Designing a nanobody against a Pseudomonas carboxymuconolactone decarboxylase family protein

The target is a carboxymuconolactone decarboxylase family protein from Pseudomonas: MRKQRTSQSRILNRHPVESLKHLIHLRASQINQCGFCVKMHTREAREANETNERLDRLIVWRHVSDFTSAERAALAWTDQLLSAFHRAITSGSTTTLTVMLAQEISTALKG

The starting nanobody, numbered sequentially along its chain: EVQLVESGGGLVQAGGSLRLSCVASGITLSTRPMAWYRQPPGNERDWVATILRYTSDAADSVKGRFTVSRDNAKNTLYLQMNSLEPEDTATYYCWDLLNEIWGQGTLVTVSS

Predicted complex (target, then binder):
Amino acid sequence: MRKQRTSQSRILNRHPVESLKHLIHLRASQINQCGFCVKMHTREAREANETNERLDRLIVWRHVSDFTSAERAALAWTDQLLSAFHRAITSGSTTTLTVMLAQEISTALKG
Amino acid sequence: EVQLVESGGGLVQAGGSLRLSCVASGITLSTRPMAWYRQPPGNERDWVATILRYTSDAADSVKGRFTVSRDNAKNTLYLQMNSLEPEDTATYYCWDLLNEIWGQGTLVTVSS
């Protein structure tokens, strides 16, 4: 399955980077506990052909096999950075950090 | 042992500028996630700016006025603060996101 999915993604479209950006945005929204953001990014991911199974299980991504090694690395990075930020500050906005993190991950994948 | 030492704080007039420095030892800054926080007198610690490998940004209250940067040759993180306002008065801290280590802080006082 993973080999087949990888080959088809490379042949048919360029969405592996966009798919990962949607996962990162959604995961960040879960960590930030932003209900509106979760709703919005779930919708955006579905419009980009993300499956219901992966969306439903993203919140427990560590405990399921639905995500590739590259996706798991990005999710771990997202968890580490946002969790550290939340532990460091008791007030303030995480929206800017979420956007910055998504851009950071996207840039790293292009390289 | 990892240490972060901030410097460059002091008394400055409103509208002025300061550049804060944070010298790291025991770690290499390179592309490491780093941040600046501040604690106004009698208030909680607030996020100021974060720098990652490819991106950086700042809190809305200081965006356009404060810029985070680093010099890897000197293993030093900077916060360039322009157009300072009395509300920017605080102790400024350098923070290593990955080790969750704080410096001791440097006091900035902005007088009107």
């Amino acid at each position: 399955m993973r080999k087949q999915r990888t080959s088809q993604s490379r042949i048919l479209n360029r969405h592996p980077v966009e798919s990962l950006k949607h996962l990162i945005h959604l995961r960040a929204s879960q960590i930030n506990q932003c209900g509106f953001c979760v709703k919005m990014h779930t919708r955006e991911a579905r419009e980009a052909n993300e499956t219901n199974e992966r969306l439903d299980r993203l919140i427990v991504w560590r405990h399921v096999s639905d995500f590739t090694s590259a996706e798991r690395a990005a999710l771990a990075w997202t968890d580490q950075l946002l969790s550290a930020f939340h532990r460091a500050i008791t007030s303030g906005s995480t929206t800017t950090l979420t956007v910055m993190l998504a851009q950071e991950i996207s840039t790293a994948l292009k390289g | 042992e990892v240490q972060l030492v901030e410097s460059g704080g002091g008394l400055v007039q409103a509208g002025g500028s300061l550049r804060l420095s944070c010298v790291a030892s025991g770690i290499t800054l390179s592309t490491r996630p780093m941040a600046w926080y501040r604690q106004p007198p009698g208030n909680e610690r607030d996020w100021v700016a974060t720098i990652l490998r490819y991106t950086s940004d700042a809190a809305d209250s200081v965006k356009g006025r404060f810029t985070v940067s680093r010099d890897n040759a000197k293993n030093t993180l900077y916060l360039q603060m322009n157009s300072l306002e009395p509300e920017d008065t605080a102790t400024y801290y350098c923070w290593d996101l990955l080790n969750e280590i704080w410096g001791q802080g440097t006091l900035v006082t902005v007088s009107s």

All structures and binding effects here are computed predictions, not experimental findings.

Assume L52M is introduced in the nanobody's CDR2 loop. Is binding predicted to drop?

Result: No, it is predicted to rise. The starting nanobody has no reliable placement on the target, whereas this variant settles with M52 against the target's M100 and E104. Methionine is unbranched and more flexible than leucine, which may help it fit this surface. L52M becomes the working design.

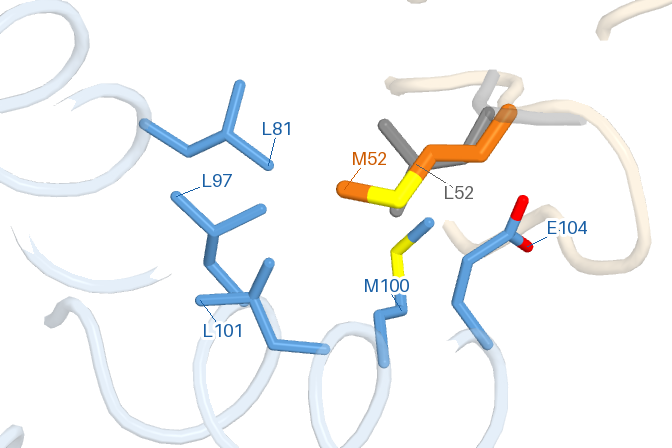
L52M near the target's L81, L97, M100, L101 and E104, with the old side chain gray, the new one orange and target residues blue. The close-ups each come from a single predicted structure, whose polar contacts are dashed; the discussion ignores those that don't recur across predictions.

Does Y54R, also in CDR2, damage predicted binding?

Result: It does; modelled binding suffers. Y54 lies against the target's E104, T107 and A108 and makes a backbone hydrogen bond with E104. Arginine might seem a natural partner for that glutamate, but the variant cannot be placed with confidence. The flat ring probably suits this patch better, and Y54 stays.

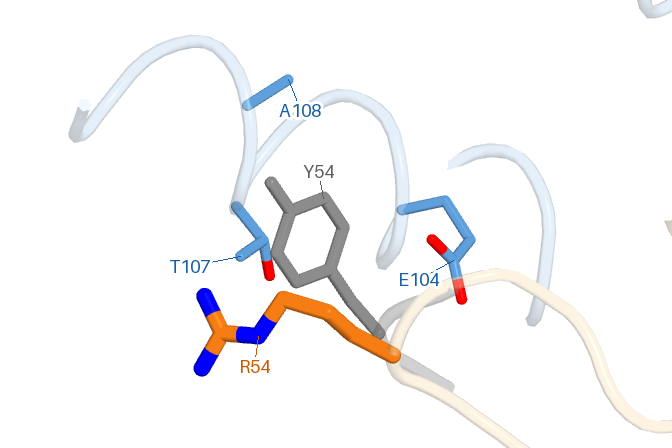
Y54R beside the target's E104, T107 and A108.

What does D57Y, further along CDR2, do to predicted affinity?

Result: It lowers it sharply. D57 rests against the target's T96 and M100, and with tyrosine there, no dependable pose emerges. The ring may be too large for the space. The swap is dropped.

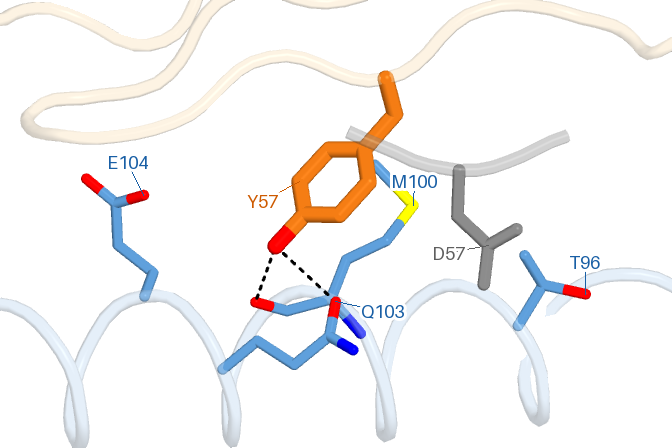
D57Y with the target's T96, M100, Q103 and E104.

Here is a basic question: what does T55D in CDR2 do to affinity?

Result: It greatly reduces it in the prediction. T55 touches the target's Q103 and hydrogen-bonds to E104 twice, once through backbone. The aspartate variant has no convincing placement, plausibly because it trades a hydroxyl donor for a negative charge beside a glutamate. T55 is kept.

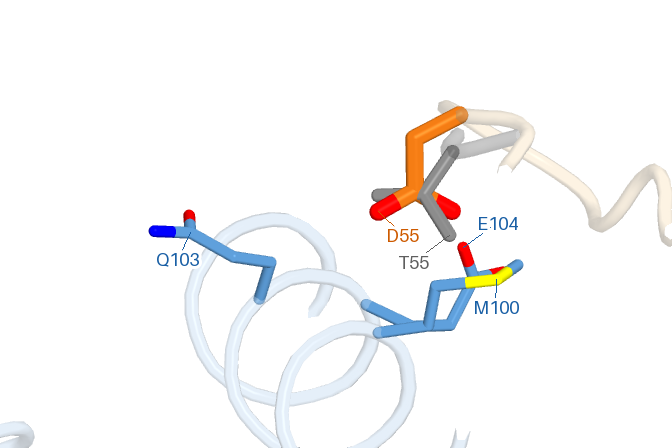
T55D, laid onto the earlier design's pose, with the target's M100, Q103 and E104.

Should we expect P33Q, in CDR1, to boost binding?

Result: No, expect a steep decline. P33 sits against the target's W77, and the glutamine variant loses any well-defined pose. Proline offers a compact nonpolar ring and restrains the backbone, and either property could matter here. The working design keeps it.

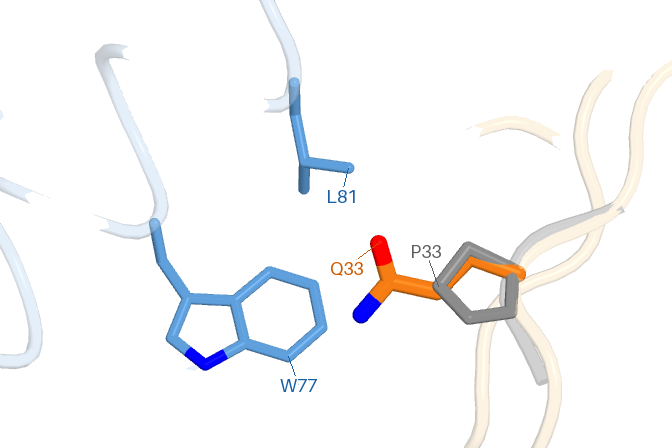
P33Q, laid onto the earlier design's pose, near the target's W77 and L81.

What is the predicted binding outcome of R53G in CDR2?

Result: A large reduction. R53's only contact is a backbone hydrogen bond with the target's E104. Glycine could in principle keep that bond, yet the variant's position becomes uncertain. One possibility is that removing the side chain leaves the loop too flexible. The swap is discarded.

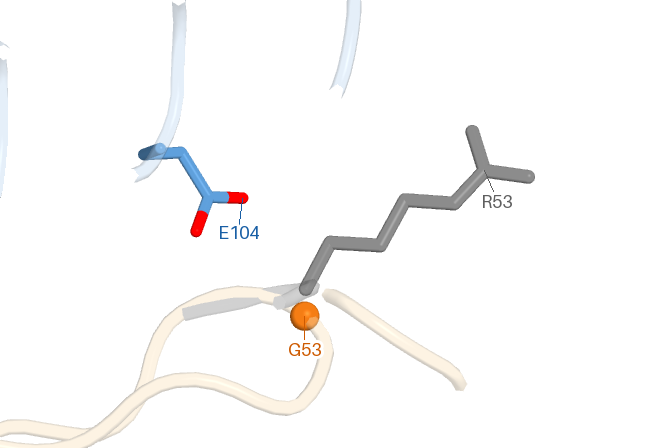
R53G, laid onto the earlier design's pose, beside the target's E104.

Assume R53K is introduced at the same position. Is binding predicted to drop?

Result: No, it is predicted to stay about level. K53 keeps the backbone hydrogen bond with the target's E104. Lysine is long and positively charged like arginine, so it seems able to fill the same role. With no clear gain, R53 stays.

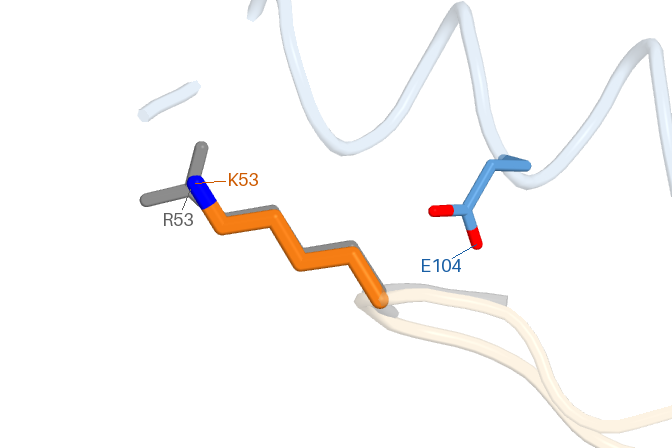
R53K beside the target's E104.

Does W95I, in CDR3, damage modelled binding?

Result: It does; modelled binding suffers badly. W95 covers the target's A84 and A88, and the isoleucine variant finds no reliable pose. Small alanines leave room for a broad ring to lie close to a helix, and isoleucine probably cannot cover the same area. W95 is retained.

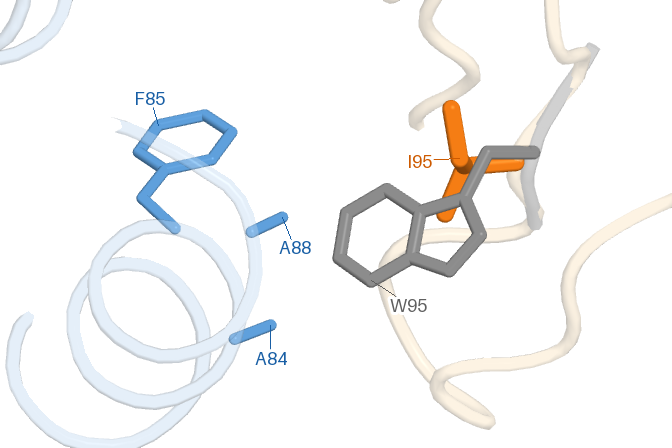
W95I with the target's A84, F85 and A88.

What does S56G in CDR2 do to computed affinity?

Result: It lowers it. S56 only grazes the target's M100, yet the glycine variant cannot be confidently positioned. So light a contact hardly explains the loss, which may instead reflect a looser loop. Serine stays.

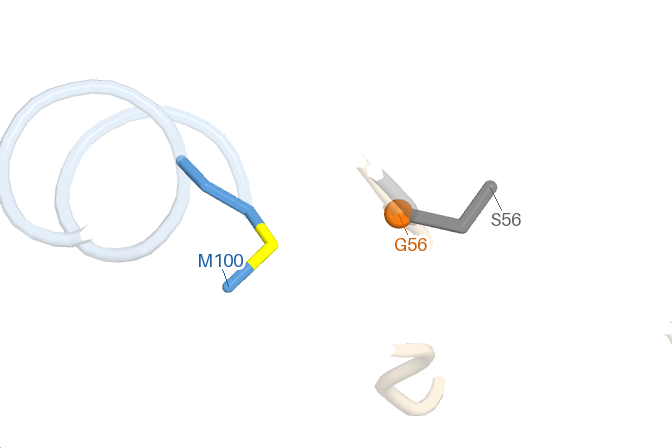
S56G near the target's M100.

Returning to nanobody position 57, what does D57T do to affinity?

Result: It raises it in the prediction. T57 meets the same target residues as aspartate, T96 and M100, and the nanobody's L97 gains a contact with the target's A84. Threonine is uncharged and carries a methyl group, which probably suits these neighbors without tyrosine's bulk. D57T joins L52M in the working design.

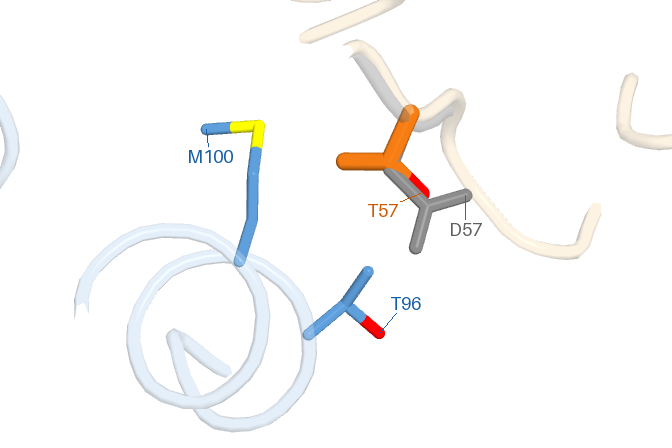
D57T against the target's T96 and M100.

Should we expect R53I in CDR2 to boost binding?

Result: No, expect a decline. The backbone hydrogen bond with the target's E104 survives. The nanobody's R45 gains a backbone hydrogen bond with target T90 and its M52 reaches target L101, while its L97 leaves target A84. These shifts do not clearly explain the decline. Taken with the glycine and lysine variants, it suggests that position 53 prefers a long, positive side chain. R53 remains.

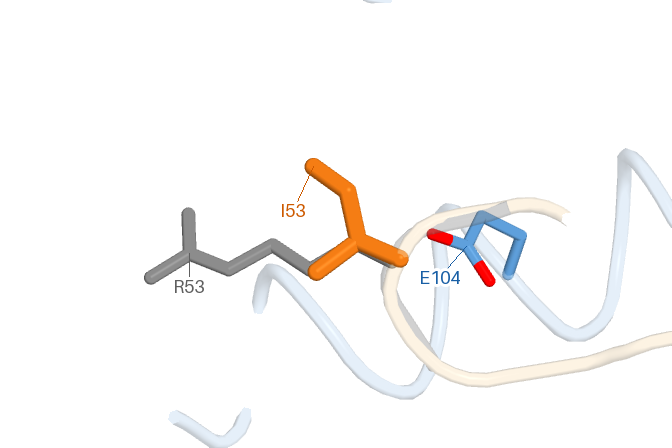
R53I beside the target's E104.

What is the predicted binding outcome of L97V in the nanobody's CDR3?

Result: An improvement. Leucine touches the target's L81, A84 and F85, while valine touches only F85. Elsewhere, however, the nanobody's W47 now meets target S93 and its M52 meets target W77. The shorter side chain may let the two surfaces seat better overall. L97V is carried forward with L52M and D57T.

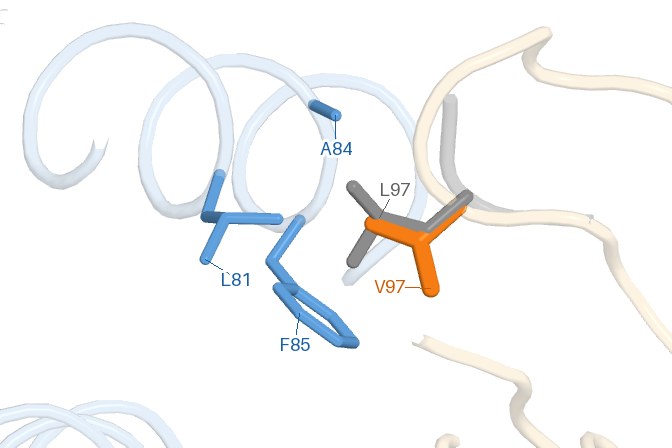
The nanobody's L97V with the target's L81, A84 and F85.

Assume Y54R is introduced again, now in this updated working design. Is binding predicted to drop?

Result: Yes, it is predicted to drop. This time the variant holds a pose, with R54 keeping the backbone hydrogen bond with the target's E104 and the contacts with T107 and A108. It lacks the tyrosine's packing against E104, though, and forms no salt bridge in exchange. The nanobody's W47 also loses target S93. The ring again appears to be the better fit and is kept.

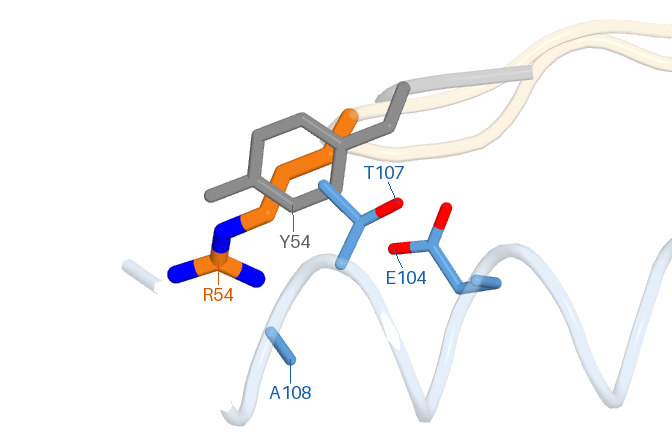
Y54R in the updated design, with the target's E104, T107 and A108.

Does A35W, in CDR1, damage predicted binding?

Result: It does, severely. A35 just brushes the target's F85, whereas tryptophan presses against both A84 and F85. New contacts also link the nanobody's E44 to target T90 by a hydrogen bond, its W47 to target F85 and its M52 to target L101. But the nanobody's Y37 loses target A88, and its W47 loses target S93 and L97. The large ring seems to wedge the framework out of its earlier position. A35 stays.

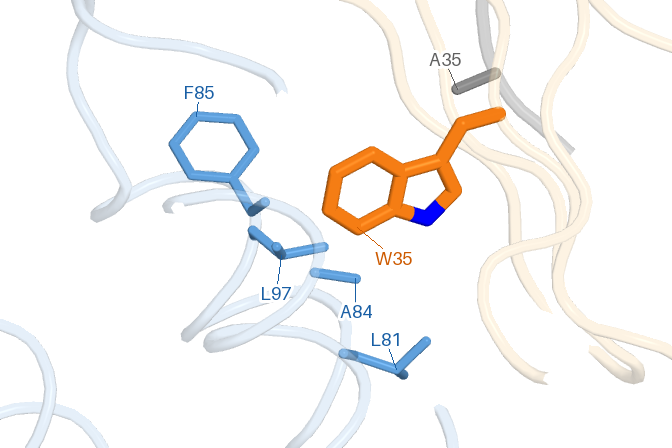
A35W among the target's L81, A84, F85 and L97.

What does E100N, in the nanobody's CDR3, do to computed affinity?

Result: It lowers it. E100 touches the target's A84 and forms a salt bridge with R87. The shorter, neutral asparagine makes no lasting contact with the target, and the nanobody's M52 also loses target W77. The missing charge pair is the likeliest cause, and glutamate is retained.

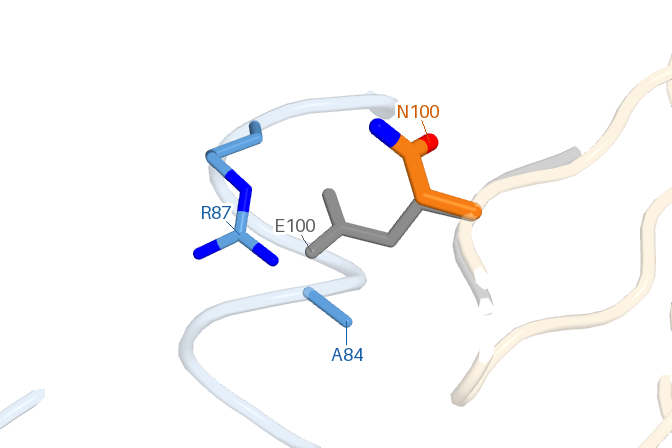
The nanobody's E100N near the target's A84 and R87.

Back in CDR1, what does P33T do to affinity?

Result: It reduces it in the prediction. In the working design, P33 now touches both W77 and L81 of the target, and threonine keeps only L81. The nanobody's V97 picks up target L81, but its M52 also parts from W77. As with glutamine, a more polar replacement seems less able than proline to engage that tryptophan. The swap is not kept.

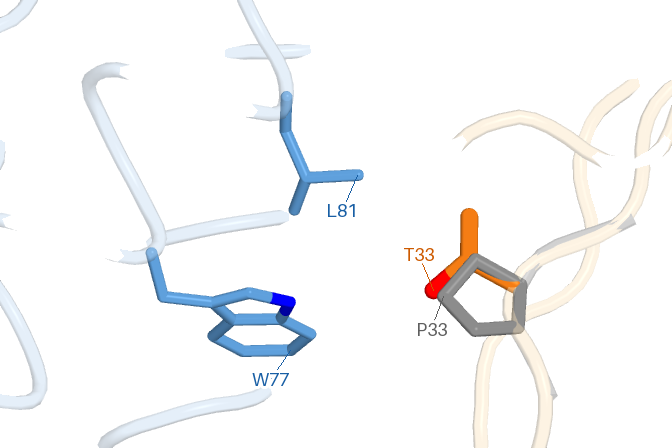
P33T with the target's W77 and L81.

The best design overall carries L52M, D57T and L97V. It is predicted to bind far better than the start, although confidence in its modelled interface is only moderate.

Its sequence is: EVQLVESGGGLVQAGGSLRLSCVASGITLSTRPMAWYRQPPGNERDWVATIMRYTSTAADSVKGRFTVSRDNAKNTLYLQMNSLEPEDTATYYCWDVLNEIWGQGTLVTVSS

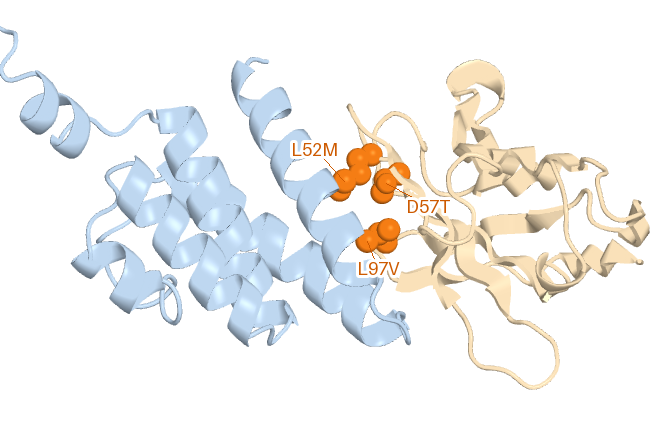
The whole final complex, with the target pale blue, the nanobody pale orange and the side chains that differ from the start as orange spheres.

What does this target want from a binder? The predictions favor close, mostly nonpolar packing on two helical stretches, W77 to A88 and S93 to A108, with polar anchors at the target's E104 and R87.

In CDR2, they favor a flexible methionine at 52, which spans the target's W77, L81, M100 and E104. Nanobody residues 53 to 55 all hydrogen-bond to E104, doing best with arginine or lysine at 53, tyrosine at 54 and threonine at 55. Serine is preferred to glycine at 56, and a small, neutral threonine suits 57, against the target's T96 and M100.

In CDR1 and CDR3, the predictions favor proline at 33 against target W77 and L81, a small residue at 35, a broad tryptophan at 95 over target A84, F85 and A88, a compact valine at 97 against target F85, and glutamate at 100 to pair with target R87. The nanobody's Y37, W47, T50, L98 and W102 also contact the target, but no variant tests them directly.

The predictions disfavor bulky rings at nanobody positions 35 and 57, glycine at 53 or 56, isoleucine at 53 or 95, arginine at 54, a negative charge at 55, polar replacements for P33 and loss of the charge at 100. Throughout, they favor a side chain that lets the whole interface fit over one that merely adds contacts of its own.